Interviewer: The target is the RNase III domain of Saccharomyces cerevisiae ribonuclease 3: LSGSEMINAHNERLEFLGDSILNSVMTLIIYNKFPDYSEGQLSTLRMNLVSNEQIKQWSIMYNFHEKLKTNFDLKDENSNFQNGKLKLYADVFEAYIGGLMEDDP

The starting minibinder, our first baseline, is: MSRRARRRRWERRLDRALVREGVELLDSPEGSSNDFAHAFMAWLEAREASSPDRGIRRLRRALARVPEGPRPARAAIRGLIRALEEER

Here is the predicted structure of the unmutated complex.
């Protein structure tokens, strides 16, 4: 891969991870707001709220901001960066579970 | 003895604030996924900070970058800032 293609591939991996975190956070929000919605209703709502157009705008923000890309690429070793993002993903799930347990004694 | 780092108290407050602000955005007549995306990106940058003070600085920079001042996104980011200010 050329240097440009490697940068594009790295950005695509960051977008993939960000999309997963985004969907998880949106799921937490709508799950809490709509306790009477079925799984199908929640899935349809999430798809509309996190549409392909919205993800595209988020990806443009990620790719267009040189400062943000530089912070991800220059400040972290690849393993530390991946471990930090995996910790963040696990923390989001823990926050959801912790919030439910603390709010429902 | 913990085998894994636990979330710090300010990180838990920030995460809960994002969920709370997300619910508020859905309640807003002007709320949109663009407003949520701004709040989400701000939260993500703050979550990478080493301390609540650094998190607040990142959130203030994110607030300043909200173009044309979408009102629900700004309120959401201010809510994230308040959550971290309670840890100081």
């Amino acid at each position: 891969l050329s240097g440009s293609e490697m940068i594009n591939a790295h950005n695509e991996r960051l977008e993939f991870l960000g999309d997963s975190i985004l969907n998880s956070v949106m799921t937490l929000i709508i799950y809490n707001k709509f306790p009477d919605y079925s799984e199908g209703q929640l899935s349809t709502l999430r798809m509309n709220l996190v549409s392909n157009e919205q993800i595209k705008q988020w990806s443009i923000m990620y790719n267009f901001h040189e400062k943000l890309k530089t912070n991800f690429d220059l400040k972290d070793e690849n393993s530390n960066f991946q471990n930090g993002k995996l910790k963040l993903y696990a923390d989001v799930f823990e926050a959801y579970i912790g919030g439910l347990m603390e709010d429902d004694p | 003895m913990s085998r894994r780092a636990r979330r710090r108290r300010w990180e838990r407050r920030l995460d809960r604030a994002l969920v709370r602000e997300g619910v508020e955005l859905l309640d807003s007549p002007e709320g949109s996924s663009n407003d949520f995306a701004h709040a989400f990106m701000a939260w993500l940058e703050a979550r990478e900070a080493s301390s609540p003070d650094r998190g607040i600085r990142r959130l203030r920079r994110a607030l300043a970058r909200v173009p044309e001042g979408p009102r629900p996104a700004r309120a959401a980011i201010r809510g994230l800032i308040r959550a971290l200010e309670e840890e100081r």

Where do they meet?

Designer: Binder helices 1 and 2 cover a hydrophobic patch including target Ile21, Leu22, Val25 and Ile29, with salt bridges around it. Structures and outcomes alike are computed: designs are judged by their predicted interfaces, with nothing measured.

Interviewer: What happens with binder phenylalanine 40 to tyrosine and tryptophan 43 to valine?

Designer: The design scores far below the baseline. Both helix 2 rings originally rest on target Ile21 and Val25, and afterwards the binder cannot be placed reliably. Burying a hydroxyl or losing bulk could each be responsible.

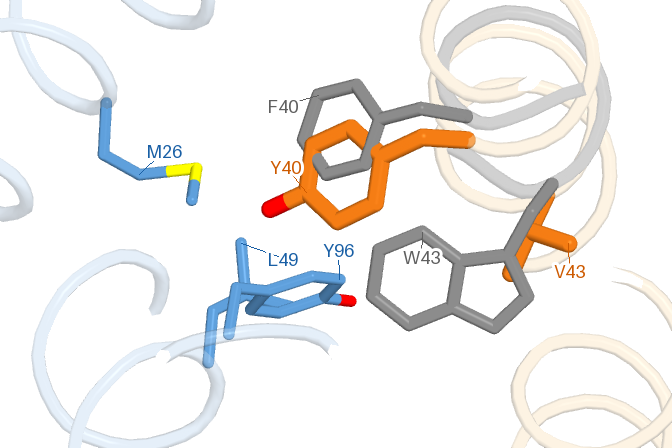
Phenylalanine 40 to tyrosine and tryptophan 43 to valine, with old side chains gray, new ones orange, and target Met26, Leu49 and Tyr96 blue. Each close-up shows one of several predicted models, with close polar atoms joined by dashes; the text counts only contacts that most of the models share.

Interviewer: And glutamate 11 to glutamine, valine 23 to leucine and arginine 47 to isoleucine?

Designer: The modelled interface deteriorates sharply. In the baseline, binder Glu11 lies near the like-charged target Asp91, binder Arg47 pairs with that aspartate, and binder Val23 touches target Lys33. Losing the salt bridge may matter, but the new arrangement is too uncertain to tell.

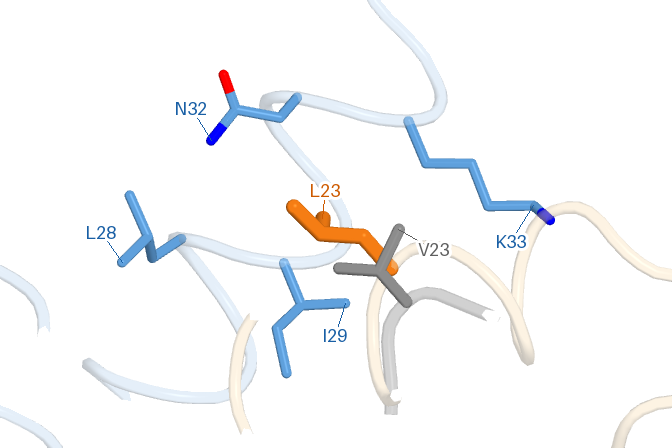
Valine 23 to leucine, with target Leu28, Ile29, Asn32 and Lys33.

Interviewer: What about arginine 16 to glutamine?

Designer: It scores about level. This helix 1 residue gives up a salt bridge to target Glu102 and only grazes target Leu100, Asp103 and Asp104. The bridge seems dispensable, perhaps offset by binder Arg12 reaching target Asp103. The baseline stays.

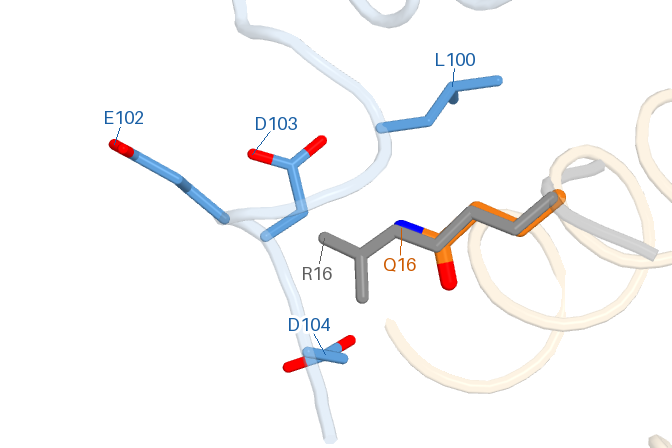
Arginine 16 to glutamine, with target Leu100, Glu102, Asp103 and Asp104.

Interviewer: Suppose arginine 16 to glutamine comes with leucine 18 to phenylalanine?

Designer: That scores far below the baseline, with no dependable placement. Binder Leu18 originally sits against target Val25. Since the glutamine alone is neutral, the likely problem is a ring too bulky for that spot.

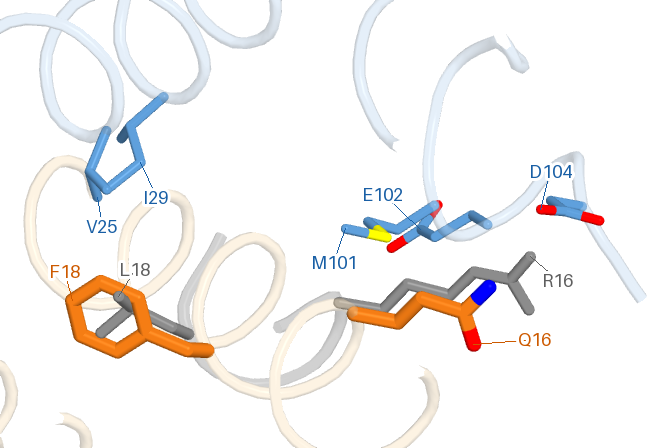
Arginine 16 to glutamine and leucine 18 to phenylalanine, with target Val25, Ile29 and Glu102.

Interviewer: How does leucine 44 to isoleucine fare?

Designer: The score hardly moves, and leucine stays. On helix 2, isoleucine settles against target Leu88, which leucine only brushes, but binder Phe36 loses target Val25. Such gains and losses may cancel.

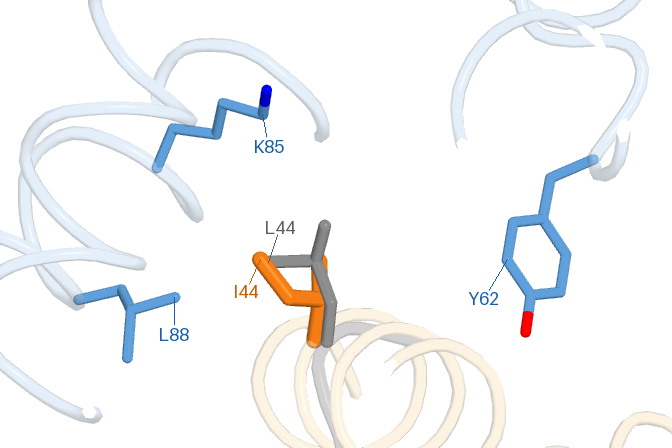
Leucine 44 to isoleucine, with target Tyr62, Lys85 and Leu88.

Interviewer: And asparagine 34 to aspartate?

Designer: The modelled interface deteriorates. This helix 2 asparagine only skims target Gln54, and with aspartate the binder's position is uncertain. The added charge may be unwelcome, but the contacts don't explain the loss.

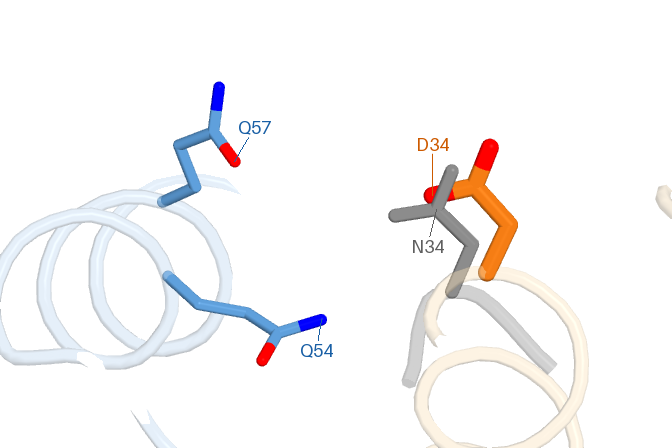
Asparagine 34 to aspartate, with target Gln54 and Gln57.

Interviewer: What does histidine 38 to isoleucine do?

Designer: It scores below the baseline and leaves the docking unclear. Binder His38 has no consistent target partner here, so contacts offer no explanation. Possibly a beta-branched side chain fits this part of helix 2 poorly.

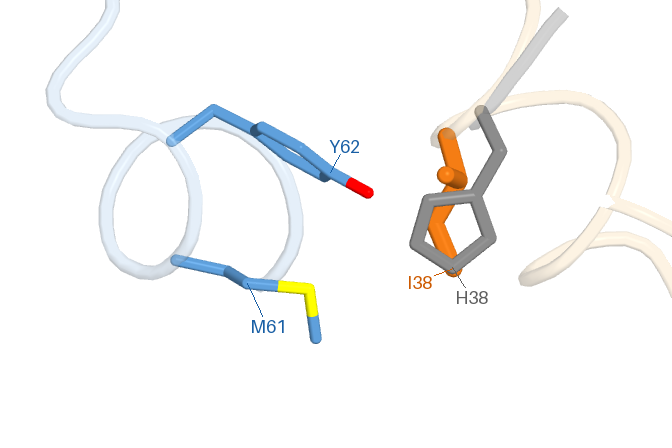
Histidine 38 to isoleucine, with target Met61 and Tyr62.

Interviewer: Take arginine 16 to glutamate, aspartate 27 to glutamine and serine 33 to leucine.

Designer: Together they score below the baseline, without a trustworthy placement. The original side chains form salt bridges to target Glu102 and Lys33 and a hydrogen bond to target Gln54, respectively. The replacements cannot reproduce these, though no single change can be blamed.

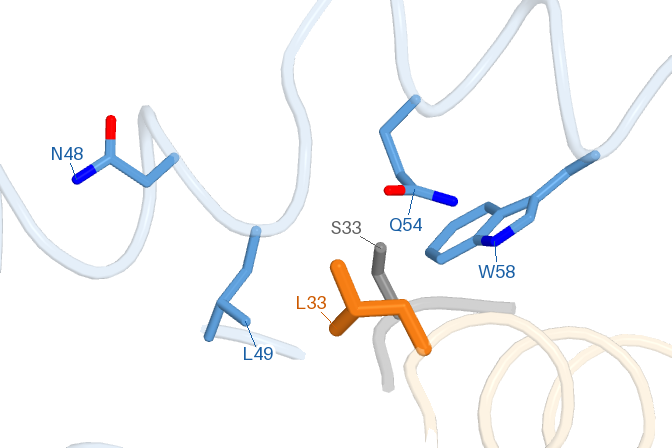
Serine 33 to leucine, with target Asn48, Leu49, Gln54 and Trp58.

Interviewer: And aspartate 27 to glutamate?

Designer: It roughly ties, so aspartate stays. The longer acid on helix 1 keeps the salt bridge to target Lys33 and also leans against it, while binder Ser33 loses target Gln54. Either acid appears to serve.

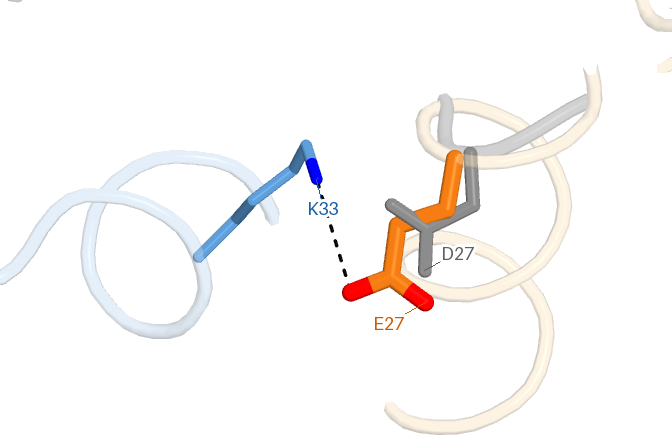
Aspartate 27 to glutamate, with target Lys33.

Interviewer: What about glycine 22 to glutamine?

Designer: The modelled interface deteriorates badly, and no clear docking emerges. Binder Gly22 just grazes target Ile29. Having no side chain there probably lets helix 1 lie close, whereas glutamine would need room.

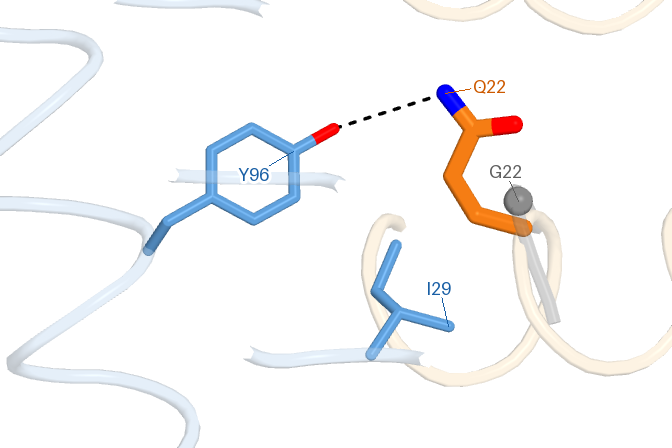
Glycine 22 to glutamine, with target Ile29 and Tyr96.

Interviewer: And proline 72 to alanine?

Designer: The score is essentially unchanged, and proline stays. Neither residue engages the target from this helix 4 position. Contacts shuffle elsewhere, with no evident net effect.

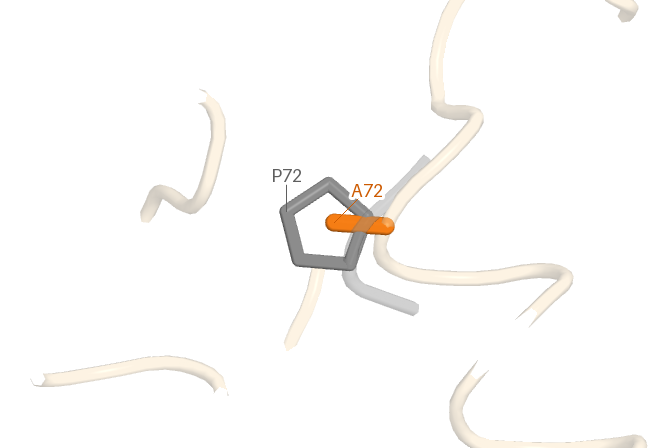
Proline 72 to alanine, with no target residue close enough to draw.

Interviewer: How about glutamate 48 to arginine?

Designer: It scores far above the baseline and replaces it. The helix 2 glutamate has no lasting contact, whereas arginine lies against target Leu100 and Asp104. Its long chain and positive tip plausibly suit a hydrophobic patch with an acidic edge. The binder also shifts: its Arg7 pairs with target Asp104, its His38 meets target Met61, its Phe40 reaches target Ile97, and its Glu11 leaves the like-charged target Asp91.

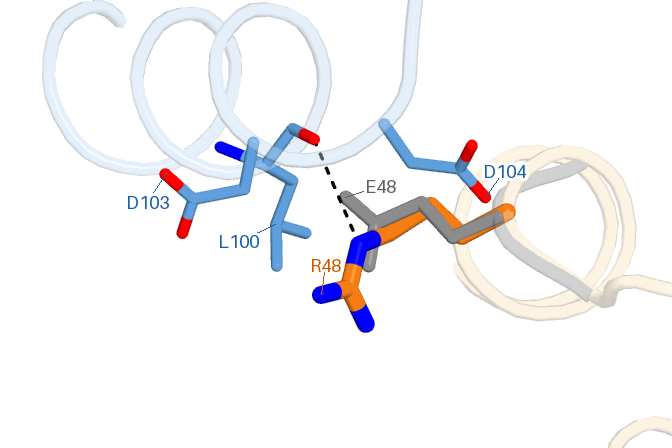
Glutamate 48 to arginine, with target Leu100, Asp103 and Asp104.

Interviewer: From there, what of serine 33 to phenylalanine, histidine 38 to isoleucine and tryptophan 43 to tyrosine?

Designer: That design scores far below the new baseline and has no reliable placement. Beforehand, binder Ser33 hydrogen-bonds to target Gln54, binder His38 to target Tyr62, and binder Trp43 covers target Ile21 and Val25. Two side chains lose their hydrogen-bonding groups and a ring shrinks, and any of these could contribute.

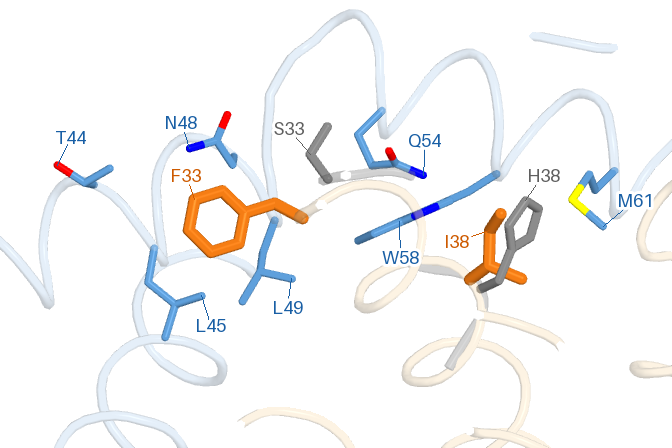
Serine 33 to phenylalanine and histidine 38 to isoleucine, with target Leu49, Gln54, Trp58 and Met61.

Interviewer: And alanine 37 to glycine, arginine 54 to glutamate and arginine 82 to glutamate?

Designer: The modelled interface deteriorates. Binder Ala37 rests on target Trp58, which glycine scarcely reaches, and glycine may also loosen helix 2. The other positions, on helices 3 and 4, make no regular target contact before or after, but their charge reversals could still matter.

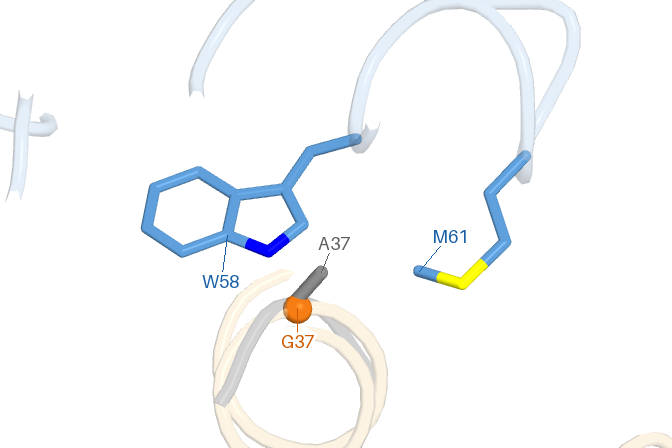
Alanine 37 to glycine, with target Trp58 and Met61.

Interviewer: What about serine 33 to methionine with glutamate 45 to phenylalanine?

Designer: The modelled interface improves slightly, and both changes carry forward. Methionine trades the hydrogen bond to target Gln54 for contact with target Leu49, keeping the backbone bond to target Trp58. Further along helix 2, phenylalanine loses glutamate's hydrogen bond to target Tyr96 and only brushes that ring. Added hydrophobic surface may help, but neither change is isolated.

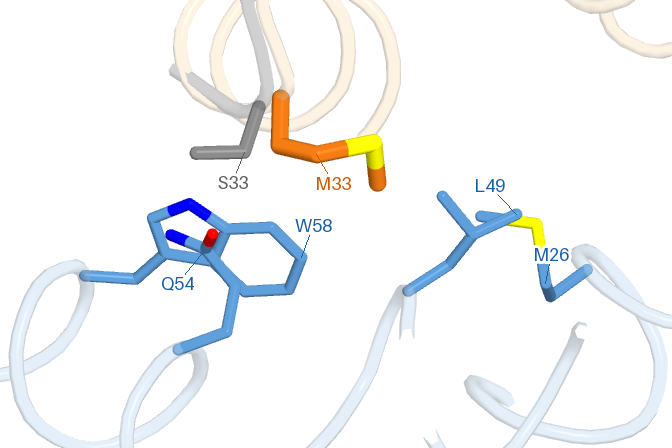
Serine 33 to methionine, with target Met26, Leu49, Gln54 and Trp58.

Interviewer: And leucine 26 to methionine with methionine 33 to serine?

Designer: The design scores on a par with the baseline, which stays. On helix 1, leucine touches target Ile29 and Lys33, while methionine reaches target Ile30, Lys33 and Phe34. Serine regains its bond to target Gln54 but gives up target Leu49, and the binder shifts. It looks like an even trade.

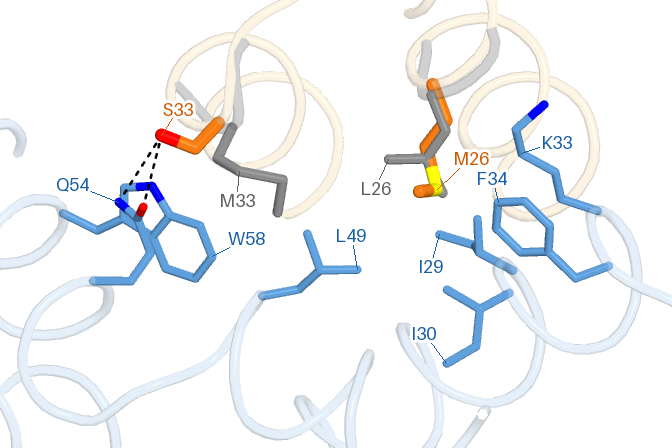
Leucine 26 to methionine and methionine 33 to serine, with target Ile30, Lys33, Phe34, Gln54 and Trp58.

Interviewer: Suppose aspartate 15 to leucine joins leucine 26 to methionine and methionine 33 to serine?

Designer: That scores above the baseline, and all three are kept. Binder Asp15 has no stable partner, but leucine there meets target Leu28. The other two changes are neutral as a pair and make much the same contacts again, so the gain probably comes from leucine extending helix 1's hydrophobic face.

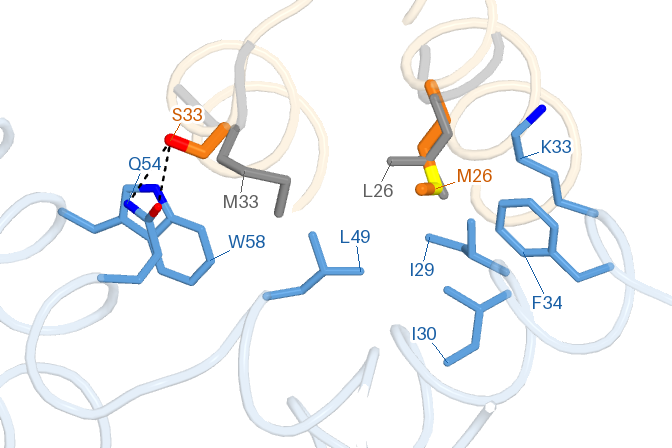
Methionine 33 to serine and leucine 26 to methionine, with target Ile30, Lys33, Phe34, Gln54 and Trp58.

Interviewer: Which design ranks highest overall?

Designer: The one carrying Leu15, Met26, Phe45 and Arg48. It scores far above the start, with moderate confidence in its predicted interface: MSRRARRRRWERRLLRALVREGVELMDSPEGSSNDFAHAFMAWLFARRASSPDRGIRRLRRALARVPEGPRPARAAIRGLIRALEEER

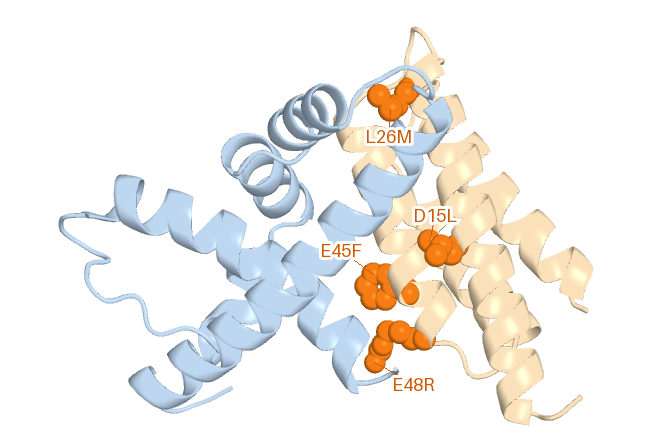
The whole final complex, with the target pale blue, the binder pale orange and side chains that differ from the start as orange spheres.

Interviewer: So what does this target want from a binder?

Designer: The predictions favor a broad hydrophobic face across two helices. Binder Leu15, Leu18, Val19, Val23 and Met26 follow the target from Val25 to Phe34, while the binder's aromatic Phe36, Phe40 and Trp43 cover target Ile21, Leu22 and Val25. Binder Met41, Leu44 and Phe45 extend that face to target Tyr96, Ile97 and Leu100.

At the edges, they favor arginine over glutamate at binder position 48, beside target Asp104, which is the largest single gain. An acid at binder position 27 suits target Lys33, histidine at 38 suits target Tyr62, and serine or methionine at 33 fits beside target Trp58.

They disfavor glutamine in place of binder Gly22, aspartate at 34, isoleucine at 38 and probably a ring at 18. Altering binder Phe40 or Trp43, or trimming binder Ala37, also looks risky, though that evidence comes only from combined changes.